# Binding a DUF5615 domain-containing protein

The target was a DUF5615 domain-containing protein. Its site combined helices and loops, with aromatic side chains alongside several arginines.

Target sequence: MIVLDEQLLGRGIETAIAEWYPGTVCFITELRPGTIIKDEAIPALLGQAQQPLFVTINVTDFWQRAELTPRYCLVCVALTDAQAAQIPELLRRLFRHPEFHTRAARLGKAVRLTPTQALWYRRENLVPQALTDW

Starting 94-residue minibinder: GFHIKIKMIVPANGGEVLTVIDLYKKDGEWIIEVTLIPYSKAEELEKFLEENKEIIEFFMDEDEDKETVSMMMFMKKKKDFIKVFKFIISLLTQ

Modelled complex:
Amino acid sequence: MIVLDEQLLGRGIETAIAEWYPGTVCFITELRPGTIIKDEAIPALLGQAQQPLFVTINVTDFWQRAELTPRYCLVCVALTDAQAAQIPELLRRLFRHPEFHTRAARLGKAVRLTPTQALWYRRENLVPQALTDW
Amino acid sequence: GFHIKIKMIVPANGGEVLTVIDLYKKDGEWIIEVTLIPYSKAEELEKFLEENKEIIEFFMDEDEDKETVSMMMFMKKKKDFIKVFKFIISLLTQ
């Protein structure tokens, strides 16, 4: 399951992901329809879903600040708004990496992605490290 | 290019599941996509893929409500794609 931050609405990103991802792709607003979802509520909502990978371009509010649990994987994409169309291919590249290729491998990890660098940490070790073979 | 879709009724705990296999070539890679594999068959397929990761890249995700897994497999060579496809058919027809 891939859950997209609401900032990614209206850009065709969910459709492009679905071209290669066989699981469910939805927006965070679909997990609690008809409500306003504040950033601090997102980890709890993700914990009630099917162990999702959550995708945001809001690096400032999430990277090394959001509570990381074994119930989800956090993906912060460090791209400008104009570069957001690159997100589906970056995610495909991440999913093909051995550290992220299964749901169990993804859970409890946070990753910060650009085309040239992937940094990641886990609950057990909060010091970011570079993803090998990126 | 070609795209072949195969639909199979596969025994699962408490019934049957409609497993779908997609076979195609994209961007210089040979691709097998398997959707809705029952957990027991998925375990055997995952073991096979882990034993052959020199020739196969893959990723997978689960649907707990259906007790199924979906997988995408990527091979550089047609020979390896045929090997993996034969294994999957043998596994799903047992």
């Amino acid at each position: 399951m891939i859950v997209l931050d609401e900032q990614l609405l209206g850009r065709g990103i969910e459709t492009a992901i679905a071209e290669w991802y066989p699981g469910t792709v939805c927006f965070i607003t679909e997990l609690r329809p008809g409500t306003i979802i504040k950033d601090e509520a997102i980890p709890a909502l993700l914990g009630q879903a099917q162990q999702p990978l959550f995708v945001t371009i809001n690096v400032t509010d999430f990277w090394q600040r959001a509570e990381l649990t074994p119930r989800y994987c956090l993906v912060c994409v460090a791209l400008t708004d104009a570069q957001a169309a690159q997100i589906p291919e970056l995610l495909r590249r991440l999913f093909r990496h051995p550290e992220f290729h299964t749901r169990a491998a993804r859970l409890g990890k946070a990753v910060r992605l650009t085309p040239t660098q992937a940094l990641w940490y886990r609950r057990e070790n909060l010091v970011p490290q570079a993803l090998t073979d990126w | 290019g070609f795209h072949i879709k195969i639909k199979m009724i596969v025994p699962a705990n408490g019934g049957e599941v409609l497993t779908v296999i997609d076979l195609y070539k994209k961007d210089g890679e040979w691709i097998i996509e398997v959707t809705l594999i029952p957990y027991s068959k998925a375990e055997e397929l995952e073991k096979f893929l882990e034993e052959n990761k020199e020739i196969i890249e893959f990723f997978m995700d689960e649907d707990e409500d259906k007790e199924t897994v979906s997988m995408m497999m990527f091979m550089k060579k047609k020979k390896d794609f045929i090997k993996v496809f034969k294994f999957i058919i043998s596994l799903l027809t047992q």

All structures were computed rather than measured, so every effect on binding is a prediction. Each variant was made from, and compared with, the best design so far, called the parent sequence.

## Binder strands 3 and 4

E33D shortened a strand 3 glutamate that grazed target P22. The binder with E33D was predicted to underperform the parent sequence. The aspartate made no stable contact, and binder D61 lost its hydrogen bond to the target's M1 backbone, a possible indirect cost.

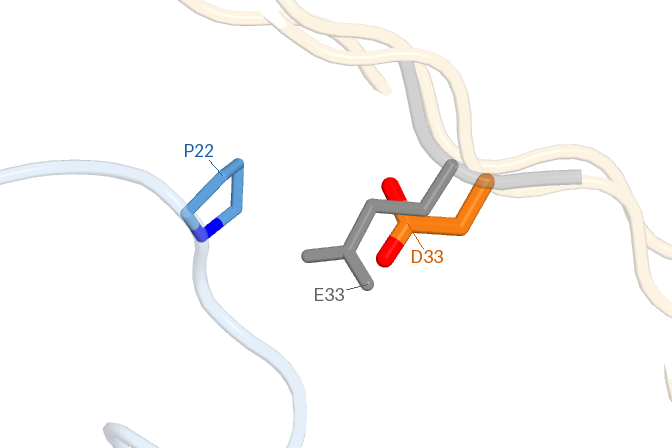
E33D near target P22, with the old side chain gray, the new one orange and target residues blue. Throughout, dashed lines are the polar contacts of just the one model drawn; only those that persist from model to model count as bonds in the text.

F58V replaced a strand 4 phenylalanine that rested against target H101 and hydrogen-bonded to it through the backbone. Applied to the parent sequence, it strongly favored predicted binding and was kept. Valine only brushed H101, but the binder shifted: its K26 and E57 gained salt bridges to target E19 and R92, respectively, and its F59 reached R92. These gains probably outweighed lost contacts, including binder E29's bridge to target R96.

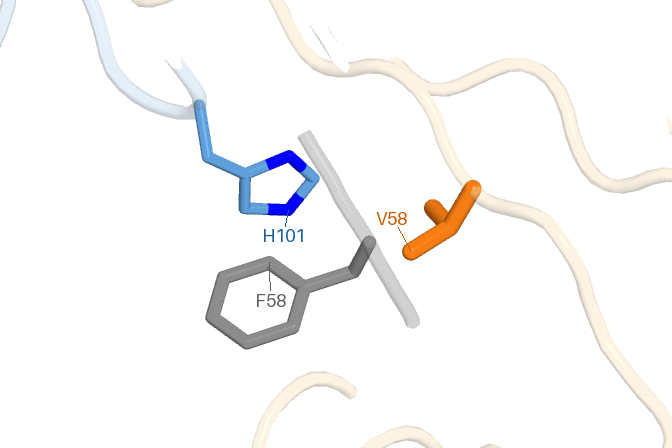
F58V beside target H101.

## The surface around target W20

F74I replaced a strand 5 ring lying against target W20. According to the structural model, it decreased binding. Isoleucine still touched W20, but binder M72 lost contact with target E19. A branched side chain may have fitted less well than a flat ring.

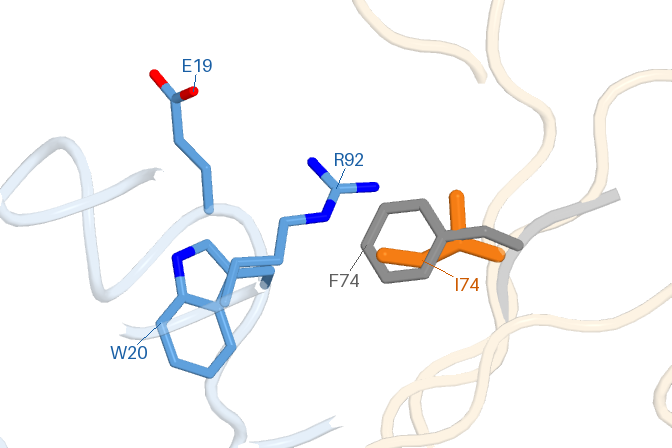
F74I with target E19, W20 and R92.

F74L put leucine in place of the same ring against target W20. From what the model said, it likely diminished binding. Leucine lost W20 and only skimmed target E19 and R92, suggesting that hydrophobicity alone was insufficient.

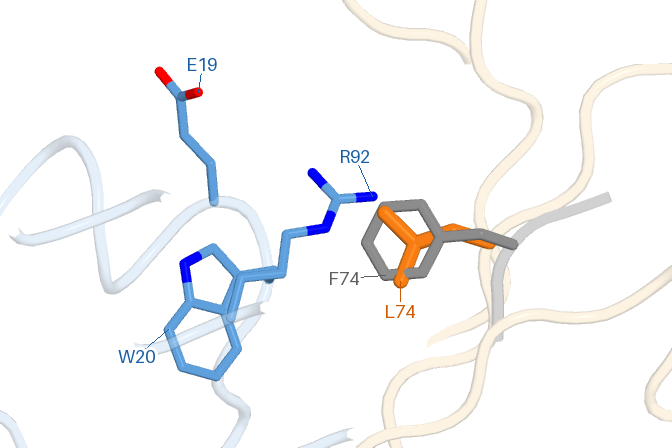
F74L with target E19, W20 and R92.

F59Q replaced the strand 4 phenylalanine nestled among target W20, R92, F95 and R96. The predicted binding call was a large loss. Glutamine kept both aromatic partners but neither arginine, so the broad nonpolar ring probably served as an anchor.

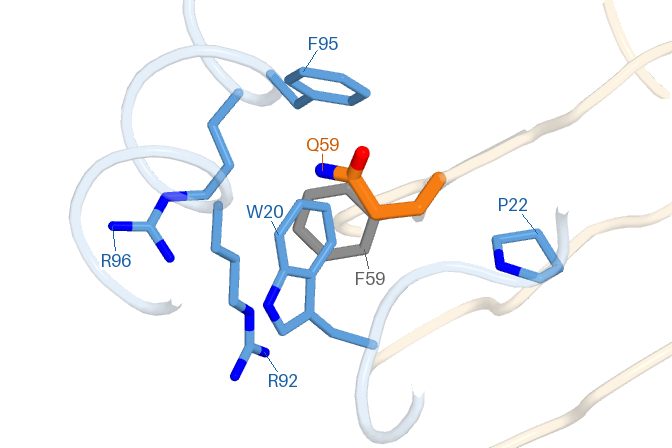
F59Q with target W20, P22, R92, F95 and R96.

## The target's arginines and their neighbors

E64Y changed a loop glutamate that lay along target R103 and formed a salt bridge with it. This variant was predicted to fall far short of the parent sequence. Tyrosine touched target Q51 and R103, but that contact apparently could not replace the charge pairing.

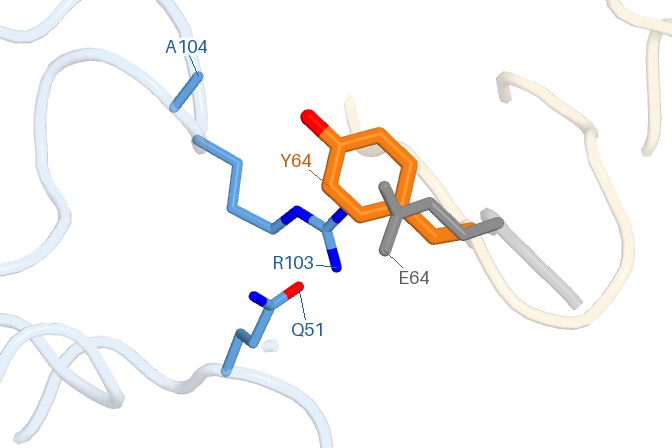
E64Y with target Q51, R103 and A104.

E29K reversed the charge of a strand 3 residue salt-bridged to target R92. Applied to the parent sequence, it disfavored modeled binding. Lysine found no lasting partner. Although binder M60 gained contact with target H101, the missing bridge probably mattered more.

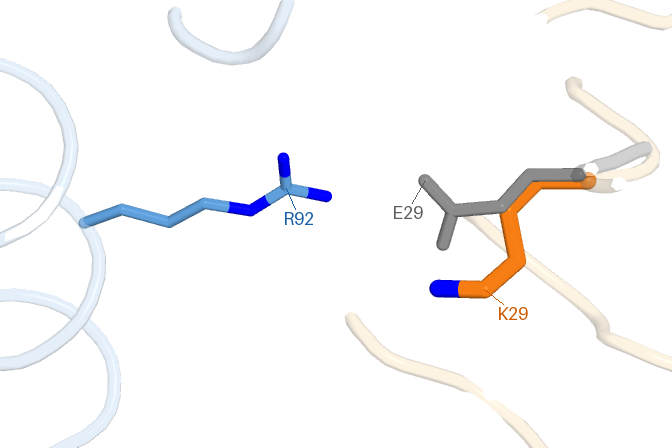
E29K near target R92.

F74Q exchanged the ring against target W20 for an amide. According to the structural model, it sharply decreased binding. Glutamine hydrogen-bonded to target R92, while binder E29 lost its bridge to that arginine. Losing both ring contact and bridge may explain the severity.

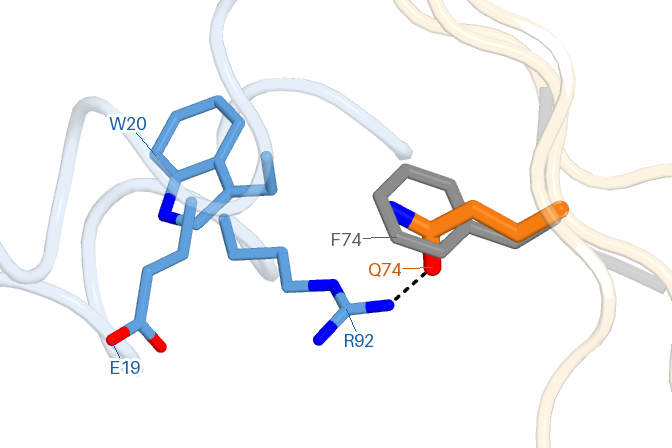
F74Q with target E19, W20 and R92.

M60Y altered a strand 4 methionine in faint contact with target Y21, P22, H101 and T102. The model indicated that it likely had little effect on binding, and it was not kept. Tyrosine settled against H101, apparently to no net benefit.

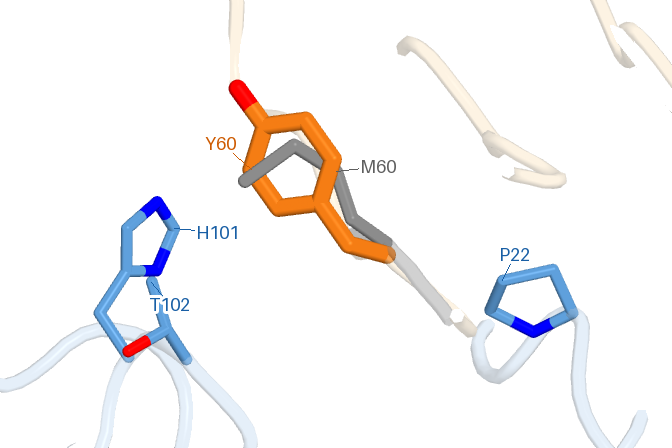
M60Y with target P22, H101 and T102.

E29R and M71A together changed the glutamate bridged to target R92 and a strand 5 methionine grazing target P22. The computed binding call was a large loss. Alanine still grazed P22, while the new arginine put positive charge beside R92. Repulsion was a plausible cause, consistent with E29K, though neither mutation was tested alone.

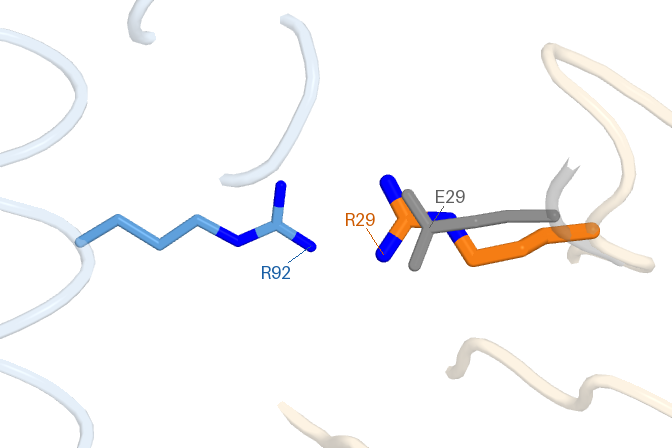
E29R near target R92.

E64D and M71V shortened the acid paired with target R103 and replaced the methionine at the edge of target P22. The binder with both was predicted to outbind the parent sequence, and both were carried forward. Aspartate kept the salt bridge with less packing, valine remained peripheral, and binder F74 gained contact with target R92. Neither mutation could be credited separately.

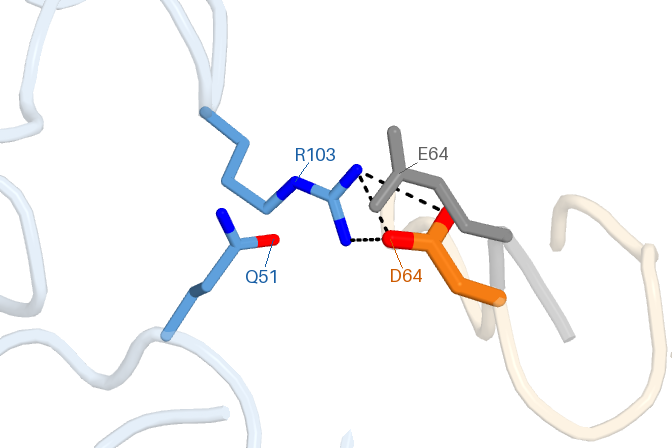
E64D with target Q51 and R103.

D64Q neutralized the aspartate bridged to target R103. Applied to the new parent sequence, it strongly disfavored predicted binding. Glutamine touched R103 and hydrogen-bonded to target Q51, while binder E29 and F74 lost their contacts with target R92. As with tyrosine, the result suggested that this position needed negative charge.

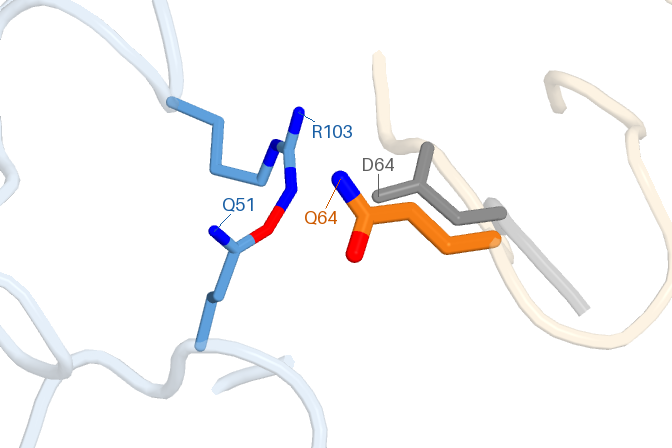
D64Q with target Q51 and R103.

## In and around the target's P22 loop

D61N and M72V came together. Binder D61, on strand 4, hydrogen-bonded to target Y21 and the M1 backbone and lay along target Y21 to G23; binder M72, on strand 5, covered target E19, W20 and P22. According to the structural model, the pair decreased binding. Asparagine preserved its predecessor's contacts, whereas valine retained only P22. Lost charge, shorter reach or both could have been responsible.

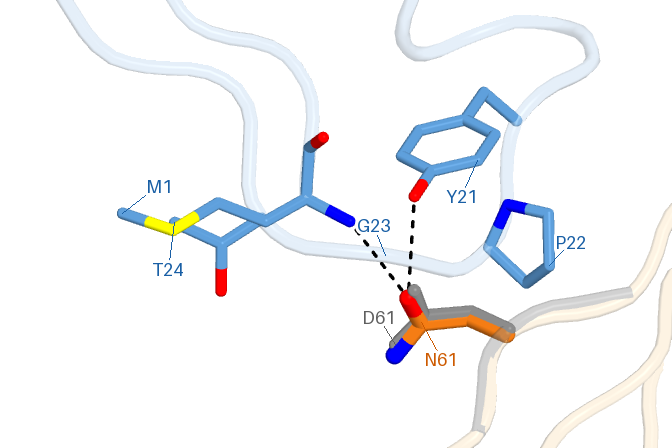
D61N with target M1, Y21, P22, G23 and T24.

E29Q and D63Y removed two acids, one bridged to target R92 and the other, on strand 4, just reaching target Q50. By the model's account, they likely diminished binding greatly. Glutamine lost the bridge, and tyrosine made only glancing contacts. Binder D61 and E62 also lost packing against target P22 and R103, respectively. The missing bridge fitted earlier results, but its share was uncertain.

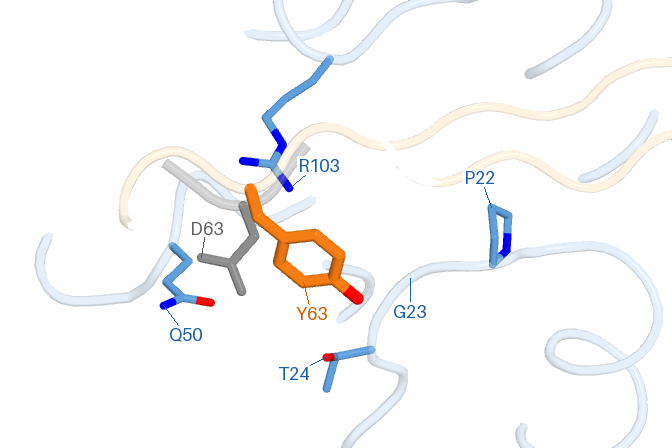
D63Y with target P22, G23, T24, Q50 and R103.

M60V replaced a methionine that by then skimmed target Y21, P22 and R106. The predicted binding call was essentially no change, so methionine stayed. Valine made the same faint contacts, suggesting, with M60Y, that this side chain contributed little.

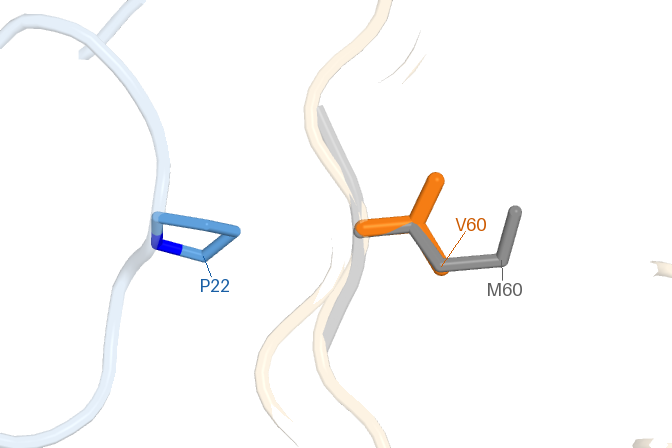
M60V near target P22.

M72K replaced the methionine spanning target E19, W20 and P22. This variant was predicted to roughly match the parent sequence and was not adopted. Lysine kept those contacts and hydrogen-bonded to the backbone of target A18 and E19, while binder F74 lost contact with target R92. Gains and costs may have canceled.

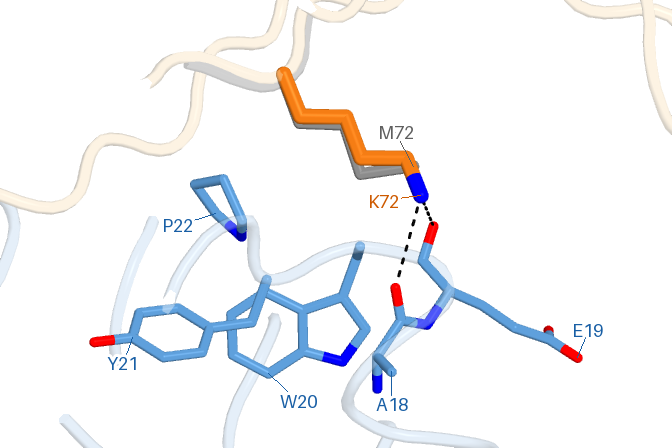
M72K with target A18, E19, W20, Y21 and P22.

E33K reversed the charge of the glutamate grazing target P22. Applied to the parent sequence, it favored predicted binding and was kept. Lysine also only grazed P22, so the contacts did not explain the gain.

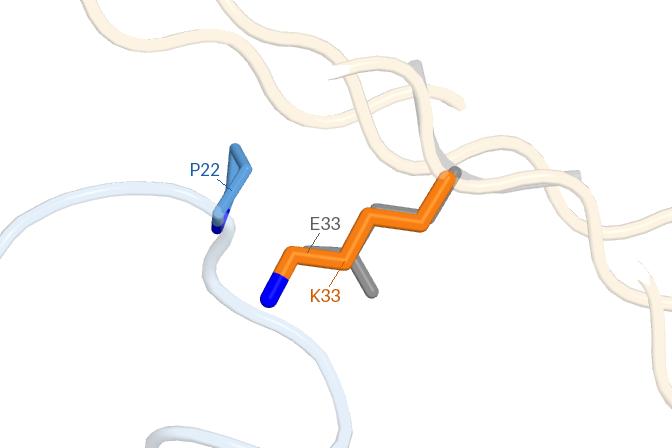
E33K near target P22.

D61N and F74H changed the aspartate hydrogen-bonded to target M1 and Y21 and the ring against target W20 and R92. According to the structural model, they decreased binding. Asparagine again preserved the contacts, but histidine only brushed target E19, W20 and R92. Looser ring contact fitted the other F74 variants, although D61N was never tested alone.

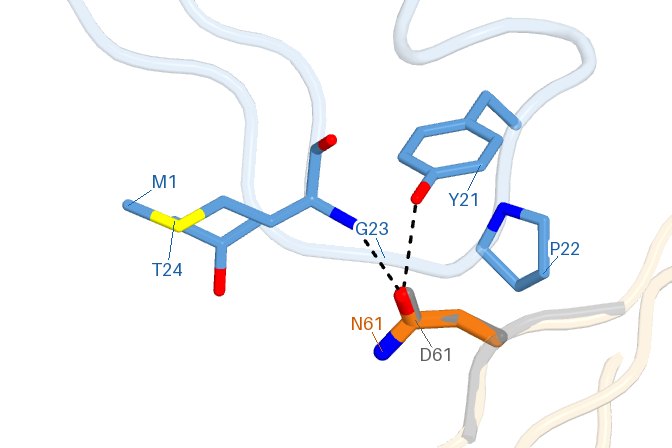
D61N with target M1, Y21, P22, G23 and T24.

## The whole interface

The best design carried E33K, F58V, E64D and M71V. It was predicted to bind far better than the start, with a confidently modeled interface.

Final sequence: GFHIKIKMIVPANGGEVLTVIDLYKKDGEWIIKVTLIPYSKAEELEKFLEENKEIIEVFMDEDDDKETVSVMMFMKKKKDFIKVFKFIISLLTQ

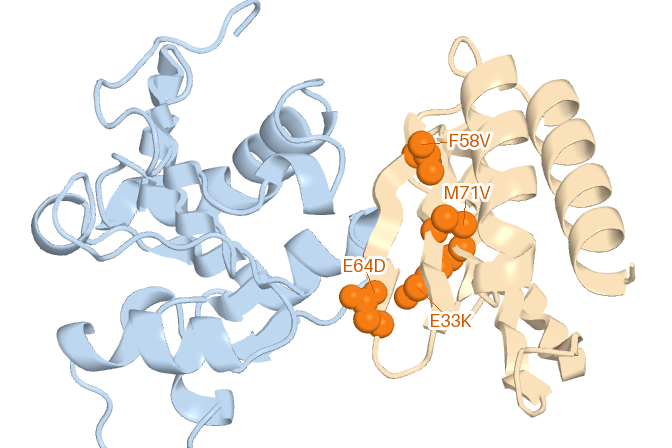
The final complex, with the target pale blue, the binder pale orange and side chains that differ from the start as orange spheres.

The predictions favored phenylalanines at binder positions 59 and 74, against target W20 and its neighbors, with acids at binder positions 29 and 64 pairing with target R92 and R103. Binder K26 and E57 supplied further salt bridges but were never varied. The best design also kept a hydrogen-bonding aspartate at 61 and a long side chain at 72, where methionine and lysine fared alike. Valine was preferred at 58 and lysine at 33 despite little direct contact, while 60 tolerated both substitutions.

The predictions argued against replacing either interface phenylalanine with an aliphatic or polar residue, or removing the negative charges facing the target's arginines, even in exchange for a new hydrogen bond.